# Nanobody design against a FeoA domain protein

The target was a FeoA domain protein from Thermoplasmata.

Target sequence: MQSTTAASADRGIPISLAKAGECGTVVRITGDAGTRKFLTDLGFTVGAQVQAVTDVKGSKILAVRGSRIAVDSRMASKIYFRPE

Starting nanobody, numbered sequentially along the chain: QVQLVESGGGLVQAGGSLRLSCAASGRTSSILGVGWFRQAQGKEREFVATILRVDGSTYYTNSVKGRFTISRDDATNTVYLQMNSLKPEDTAIYYCAAGPVWNEDRYSQPSMYNYWGQGTQVTVSS

In silico complex, binder last:
């Protein structure tokens, strides 16, 4: 029972899968270097507190660093977070 | 792979009105925000207005509030900028911009937009 859960928890889940209202901590950003830089410049850095505020047609409004950011499902899938 | 085409620019007298259109084509499902920017000769490109697709929220630079209205038609993937009470200082090339990410604190920054049209000239004479 080596917990694949422990390895999965360290890797987090894509925030595209988060339920509305769910909070957590960013653990990983994926994608090419340009995408990663873009998302980290928006505030999605490892350790940042994040909340999935709403989910509308697969797009999400996220709260991070005191600011609301809307992302489409492709971008949301590149932000991994560990739910609280 | 989103293409944006502006139209509706032209020459108009001060006090007049114009309606700009921005037609989007390609993979438009990834567009969350559409905005208008303008660049007068010798000046930096500046934010005019933006509309967020998810909830329809609109934001404007202060100098155009009450005169300009941004709206959208999702059936045609077109965003409009209705410009009323035009002034000579509104003279500029107007650019449509769009992106798959929108930020409530940075919506006025051109770097938040991945796709840009080629621009349409608006000239307001006195």
């Amino acid at each position: 029972m080596q917990s694949t859960t422990a390895a999965s928890a360290d890797r987090g889940i894509p925030i595209s899968l988060a339920k509305a209202g769910e909070c957590g901590t960013v653990v990983r950003i994926t994608g090419d270097a340009g995408t990663r830089k873009f998302l980290t410049d928006l505030g999605f850095t490892v350790g940042a507190q994040v909340q999935a505020v709403t989910d509308v047609k697969g797009s999400k409004i996220l709260a991070v660093r005191g600011s609301r950011i809307a992302v489409d499902s492709r971008m949301a899938s590149k932000i991994y977070f560990r739910p609280e | 792979q989103v293409q944006l085409v502006e139209s509706g620019g032209g020459l108009v007298q001060a006090g007049g009105s114009l309606r700009l259109s921005c037609a989007a084509s390609g993979r438009t499902s990834s567009i969350l925000g559409v905005g208008w920017f303008r660049q007068a000769q010798g000046k930096e490109r500046e934010f005019v207005a933006t509309i967020l697709r998810v909830d329809g929220s609109t934001y404007y630079t202060n100098s155009v509030k009450g005169r300009f209205t941004i709206s959208r038609d999702d059936a045609t993937n077109t965003v409009y900028l209705q410009m009323n009470s035009l002034k000579p200082e509104d003279t500029a090339i107007y650019y449509c911009a769009a992106g798959p990410v929108w930020n409530e604190d940075r919506y006025s920054q051109p770097s938040m937009y991945n796709y840009w049209g080629q621009g349409t000239q608006v000239t307001v004479s006195s």

Nothing here was measured: every structure and binding effect is a computational prediction.

## 1. Position 111

We began in the nanobody's CDR3, with tyrosine in place of Ser111. Predicted affinity stayed about level, and the starting design remained the incumbent. Serine had only grazed the target's helical Phe38; now both the tyrosine and nanobody Met112 rested against it. But nanobody Val101 lost touch with target Leu42, which may have offset the gain.

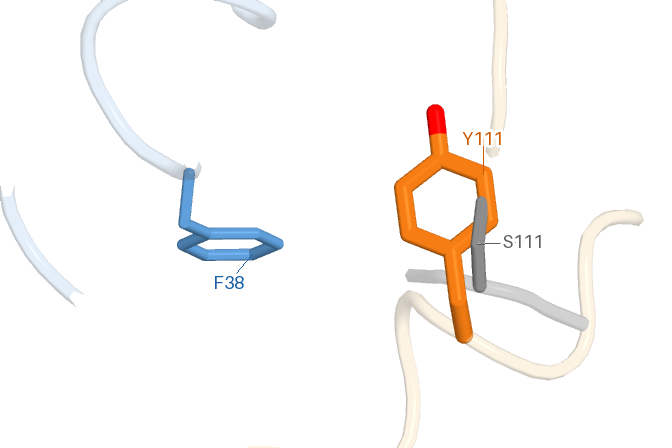
Tyrosine in place of Ser111 beside target Phe38, with the old side chain gray, the new one orange and the target's residues blue. The close-ups each come from a single predicted structure, whose polar contacts are dashed; a bond that most other predictions lack is treated as absent in the text.

## 2. Positions 52, 59 and 106

Next came proline in place of Leu52 and tryptophan in place of Tyr59, both in CDR2, with threonine in place of Arg106 in CDR3. The variant underperformed in silico and was dropped. Arg106 had hydrogen-bonded to the backbone of target Asp41 and leaned on Leu42, a reach threonine probably lacks. With three changes and no reliable pose, though, we could not assign blame.

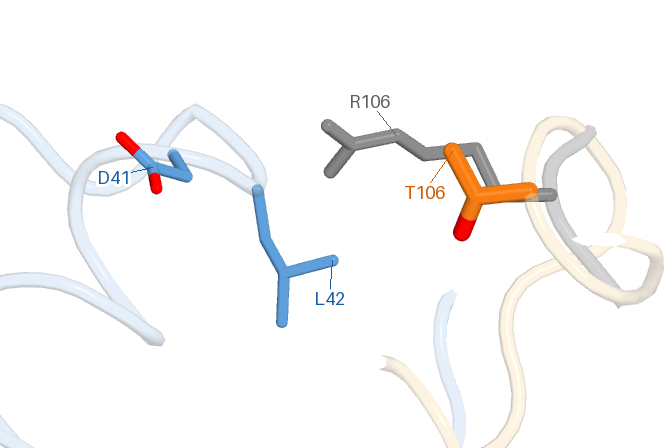
Threonine in place of Arg106, with target Asp41 and Leu42.

## 3. Position 102

What about valine in place of Trp102, in CDR3? The calculation disfavored it, so tryptophan stayed. This residue had made a backbone-to-backbone hydrogen bond with Ala70, on a target strand. Valine could in principle do the same, yet no convincing pose emerged, suggesting that the side chain mattered too.

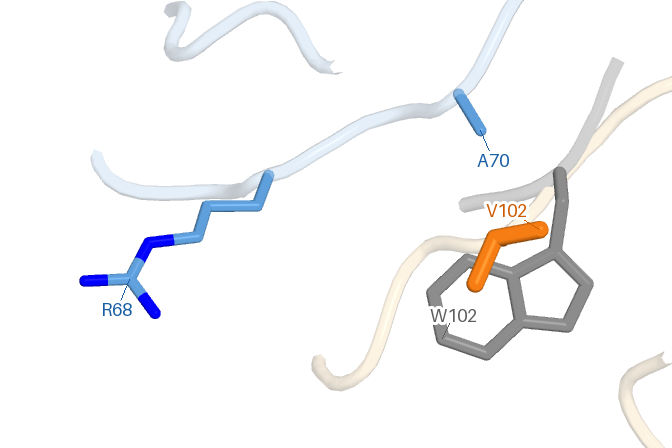
Valine in place of Trp102, with target Arg68 and Ala70.

## 4. Positions 33, 53 and 111

This variant combined threonine in place of Gly33 in CDR1, leucine in place of Arg53 in CDR2, and tyrosine in place of Ser111. Predicted affinity increased greatly, and all three entered the new incumbent.

None of the three held a steady contact with the target. Elsewhere, nanobody Trp102 settled against target Arg68 and Ile69, while Pro100 lost its backbone bond to target Asp72 and Val101 left Leu42. Perhaps the loops were supported differently. Tyrosine alone had been neutral, so the gain apparently needed at least one of the other changes.

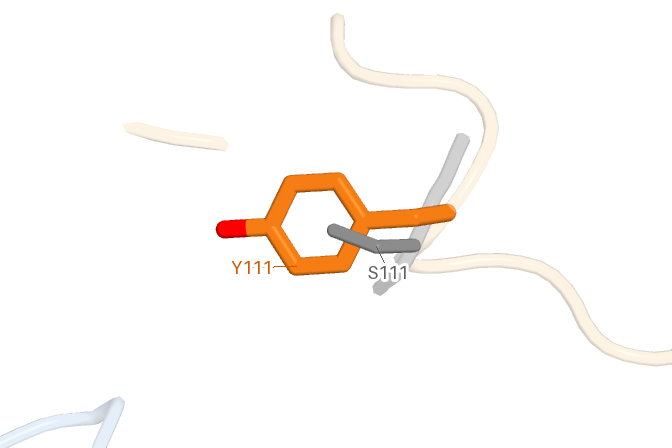
Close-up of tyrosine in place of Ser111, with no target residue near enough to draw.

## 5. Position 102

With phenylalanine in place of Trp102, the modelled interaction got much weaker, and the incumbent stood. Phenylalanine kept both the backbone bond and the packing at target Ala70, but no longer reached Arg68 or Ile69. Next door, nanobody Asn103 lost its hydrogen bond to target Ser67. The smaller ring seemingly could not cover the strand as tryptophan's two fused rings had.

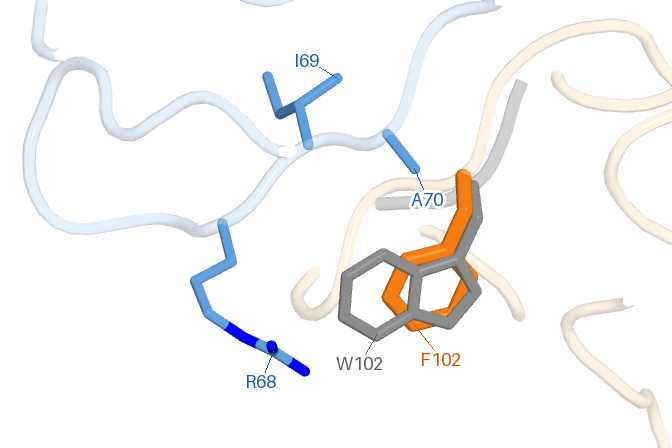
Phenylalanine in place of Trp102, with target Arg68, Ile69 and Ala70.

## 6. Positions 102, 103 and 106

Here CDR3 carried phenylalanine in place of Trp102, arginine in place of Asn103 and glycine in place of Arg106. The result was expected to be a far weaker binder and was set aside.

The pose shifted, and phenylalanine retained only its backbone bond to target Ala70. Arg103 still touched target Ser67 and Ile69, but traded packing on Leu42 for a bond to its backbone. Glycine gave up the bond to target Asp41. Since phenylalanine was costly by itself, the other two changes could not be judged.

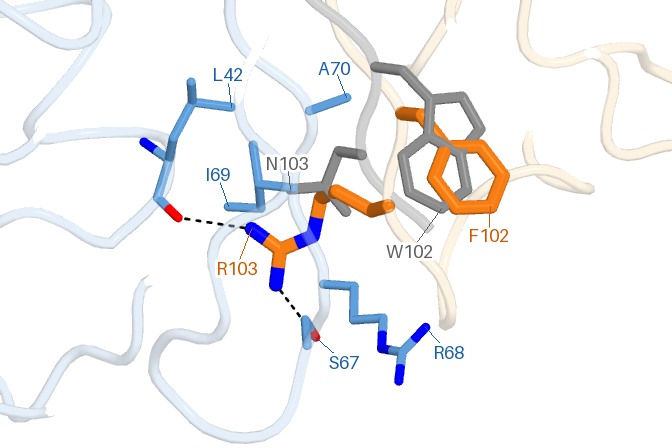
Arginine in place of Asn103 and phenylalanine in place of Trp102, with target Leu42, Ser67, Arg68, Ile69 and Ala70.

## 7. Position 103

We then saw lysine in place of Asn103. It outperformed the incumbent in silico and replaced it. Like asparagine, lysine lay against target Leu42 and Ile69 and hydrogen-bonded to Ser67, while nanobody Glu104 lost its packing on Ser67. No new contact explained the gain. Plausibly, lysine's carbon chain suited the two hydrophobic residues better while its amine still served the serine.

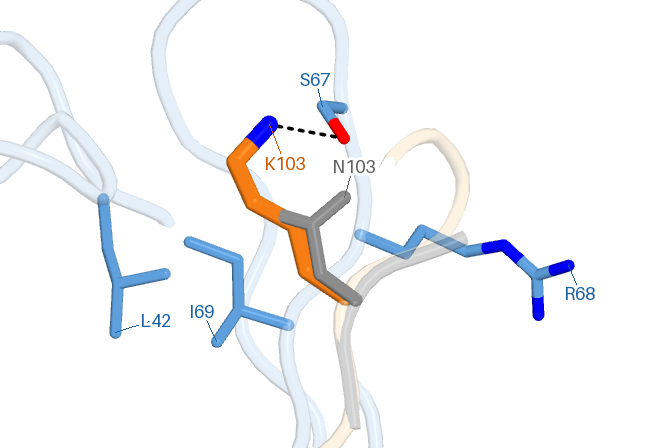
Lysine in place of Asn103, with target Leu42, Ser67, Arg68 and Ile69.

## 8. Position 103

Now take arginine in place of Lys103. Predicted affinity decreased sharply, so lysine was kept. Arginine preserved the packing on target Leu42 and Ile69, but bonded to the Leu42 backbone instead of Ser67. Nanobody Arg106 also lost its bond to target Asp41. Positive charge was evidently not enough; the broad guanidinium group may have fitted poorly here.

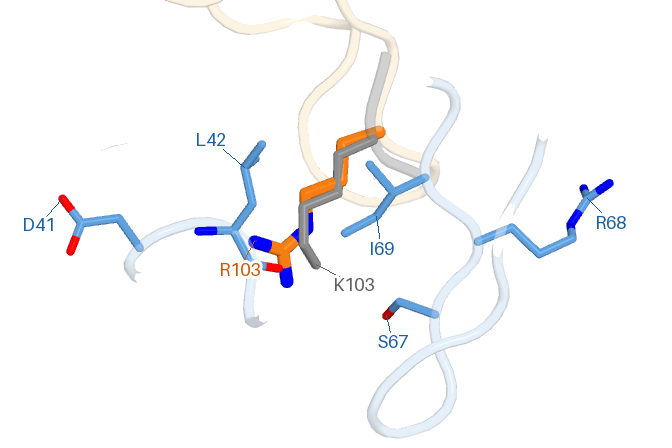
Arginine in place of Lys103, with target Asp41, Leu42, Ser67, Arg68 and Ile69.

## 9. Positions 102, 103 and 106

The next variant had phenylalanine in place of Trp102, arginine in place of Lys103 and leucine in place of Arg106. It was strongly disfavored by the calculation and went no further.

Position 102 lost target Arg68 and Ile69, position 103 lost Ser67, and leucine made no lasting contact where arginine had held Asp41. A new salt bridge from nanobody Asp55 to target Arg68, and Val101's return to target Leu42, did not compensate. The first two changes had each been damaging alone, leaving leucine's share unclear.

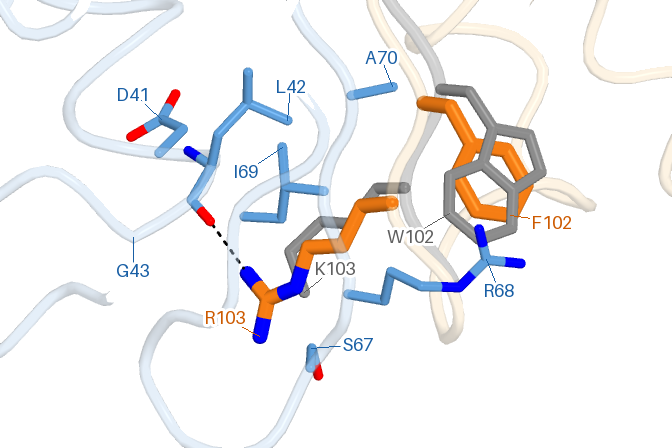
Arginine in place of Lys103 and phenylalanine in place of Trp102, with target Asp41, Leu42, Gly43 and Ser67 through Ala70.

## 10. Positions 59, 102 and 103

Methionine in place of Tyr59, methionine in place of Trp102 and tyrosine in place of Lys103 came together. This variant underperformed badly in silico, leaving the incumbent untouched. There was no dependable pose to inspect. Nanobody Tyr59 had merely brushed target Arg68, so losing the two CDR3 side chains that gripped the strand seemed the likelier cause.

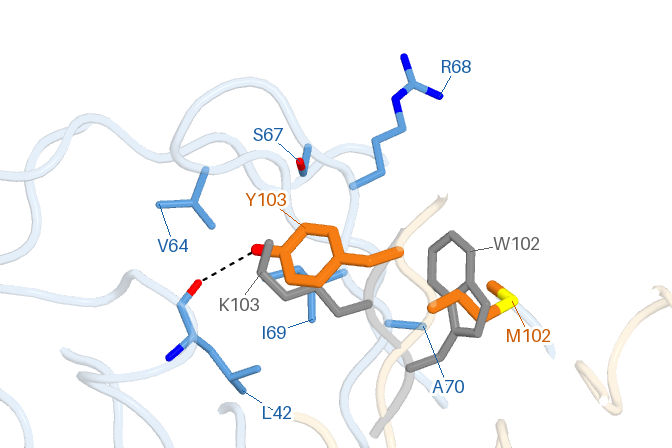
Tyrosine in place of Lys103 and methionine in place of Trp102, with target Leu42, Val64 and Ser67 through Ala70.

## 11. Position 114

Further along CDR3, we had phenylalanine in place of Asn114. The modelled interaction got stronger, and this became the incumbent.

Asparagine had made no stable contact, whereas the ring lay against Phe38 and Met75, both on target helices. Nanobody Pro100 and Val101 also gained packing on Met75, and Pro100 recovered its backbone bond to target Asp72. Covering this hydrophobic patch probably helped seat the rest of the loop.

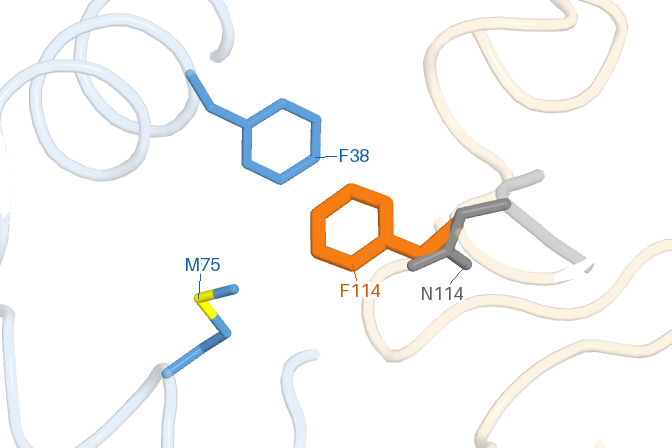
Phenylalanine in place of Asn114, with target Phe38 and Met75.

## 12. Position 52

Back in CDR2, isoleucine in place of Leu52 was expected to give a weaker binder, and leucine stayed. Leucine had been resting on target Ala70; its isomer, branched nearer the backbone, lost that contact. The nanobody's Arg72 also came close to the target's Lys57, pairing two positive charges. Either effect could have contributed.

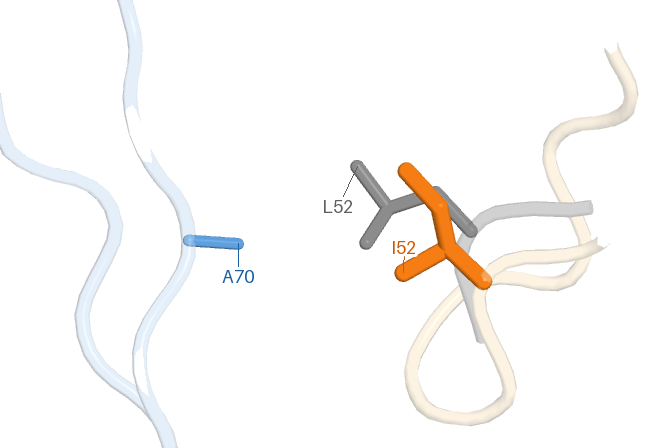
Isoleucine in place of Leu52, with target Ala70.

## 13. Position 113

Phenylalanine in place of Tyr113, in CDR3, left predicted affinity essentially unchanged and was not adopted. Neither ring engaged the target consistently, so the hydroxyl appeared dispensable. Nanobody Arg106 lost its bond to the target's Asp41 backbone without an evident cost.

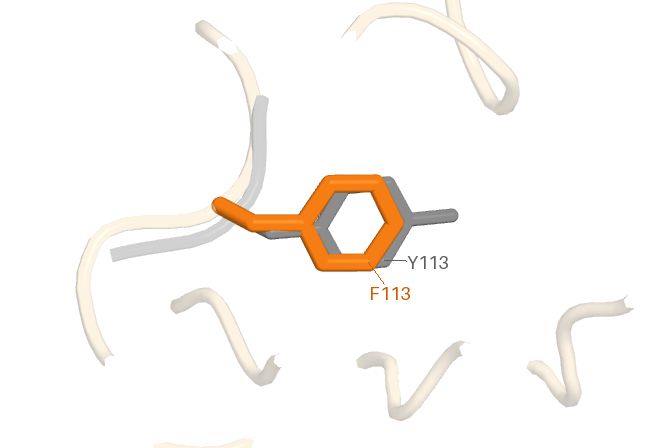
Close-up of phenylalanine in place of Tyr113, with no target residue near enough to draw.

## 14. Position 54

With tryptophan in place of Val54, in CDR2, the calculation showed no real preference, and the incumbent held. Valine already touched Val56 and Ile61 on the target's strands. Tryptophan kept both and added Ala70, but nanobody Pro100 slipped off target Met75. The site seemed to accept extra bulk without rewarding it.

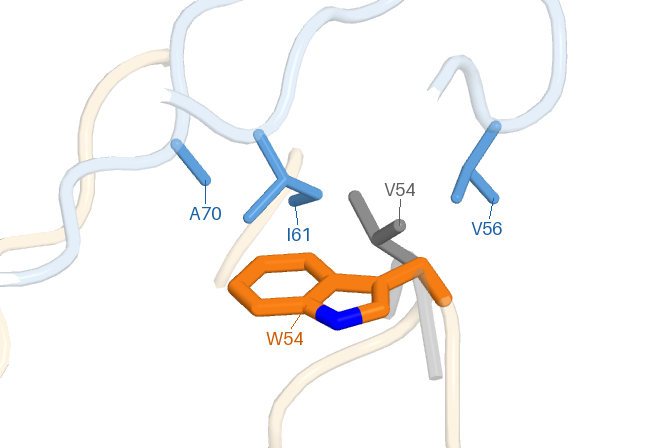
Tryptophan in place of Val54, with target Val56, Ile61 and Ala70.

## 15. Positions 57, 99 and 102

This variant joined arginine in place of Ser57, in CDR2, with serine in place of Gly99 and phenylalanine in place of Trp102. Predicted affinity decreased, and the set was rejected.

Positions 57 and 99 had no persistent target contact before or after. Phenylalanine shed the packing on target Arg68 and Ala70, and its neighbours loosened: Val101 left Met75, Lys103 left Leu42, and Glu104 lost a backbone bond to Arg68. Nanobody Val54 did gain a backbone bond to target Lys57. The losses resembled the earlier trouble with phenylalanine at 102.

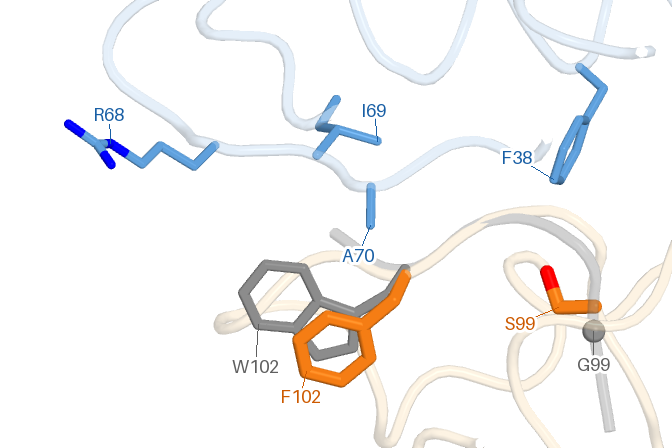
Phenylalanine in place of Trp102 and serine in place of Gly99, with target Phe38, Arg68, Ile69 and Ala70.

## 16. Position 99

Serine in place of Gly99, on its own, was favored by the calculation and joined the incumbent. So the previous setback probably came from its companions. Serine made no steady target contact itself, but Ser30 in CDR1 gained a hydrogen bond to target Asp72, while Pro100 lost its packing on target Met75. Replacing a flexible glycine may have steadied the base of CDR3.

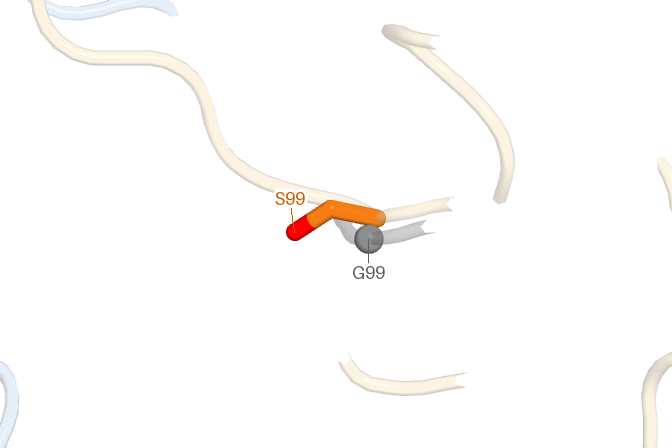
Close-up of serine in place of Gly99, with no target residue near enough to draw.

## 17. Position 103

With leucine in place of Lys103, the modelled interaction got far weaker, and lysine remained. Leucine might have suited target Leu42 and Ile69, but its side chain could not hydrogen-bond to Ser67, and no trustworthy pose was found. The position seemed to need a polar tip as well as packing.

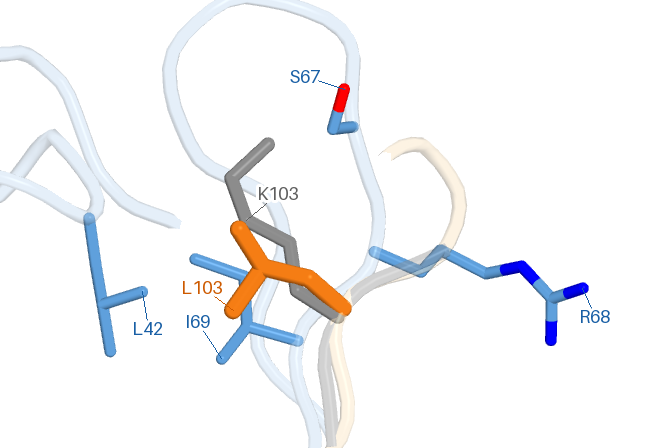
Leucine in place of Lys103, with target Leu42, Ser67, Arg68 and Ile69.

## What this target wants from a binder

The best design was variant 16, expected to be a far stronger binder than the start, with a confidently modelled interface. It carried Thr33, Leu53, Ser99, Lys103, Tyr111 and Phe114.

Its sequence: QVQLVESGGGLVQAGGSLRLSCAASGRTSSILTVGWFRQAQGKEREFVATILLVDGSTYYTNSVKGRFTISRDDATNTVYLQMNSLKPEDTAIYYCAASPVWKEDRYSQPYMYFYWGQGTQVTVSS

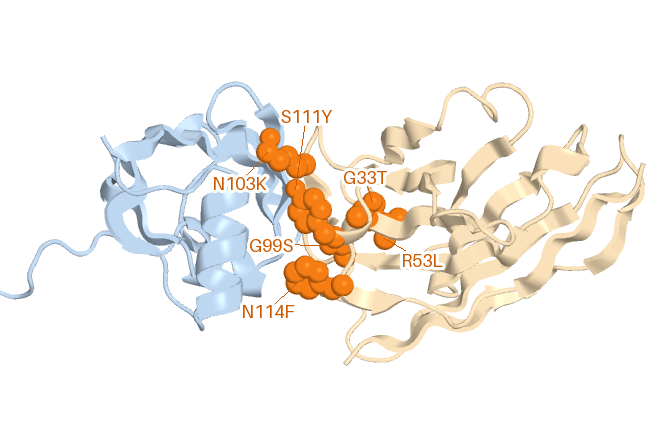
The final complex, with the target pale blue, the nanobody pale orange and side chains that differ from the start as orange spheres.

The predictions favored a CDR3 running along the target from Arg68 to Asp72, held by backbone bonds from nanobody Pro100, Trp102 and Glu104. Position 102 wanted tryptophan's broad ring over target Arg68 and Ala70. Position 103 did best with lysine, slender against Leu42 and Ile69 and polar toward Ser67. Nanobody Glu104 and Arg106 formed salt bridges with target Arg68 and Asp41, respectively, though neither was tested alone.

The calculations also favored hydrophobic cover for target Phe38, Leu42 and Met75, shared among nanobody Val101, Tyr111, Met112 and Phe114, with the clearest evidence for Phe114. Nanobody Leu32 and Val54 covered the strands, and Ser30 bonded to target Asp72. Serine at 99, and the set containing Thr33 and Leu53, apparently helped indirectly.

The changes to avoid, by these predictions, were smaller side chains at 102, arginine or leucine at 103, and isoleucine at 52. Extra bulk at 54 and removing the hydroxyl at 113 brought no computed benefit.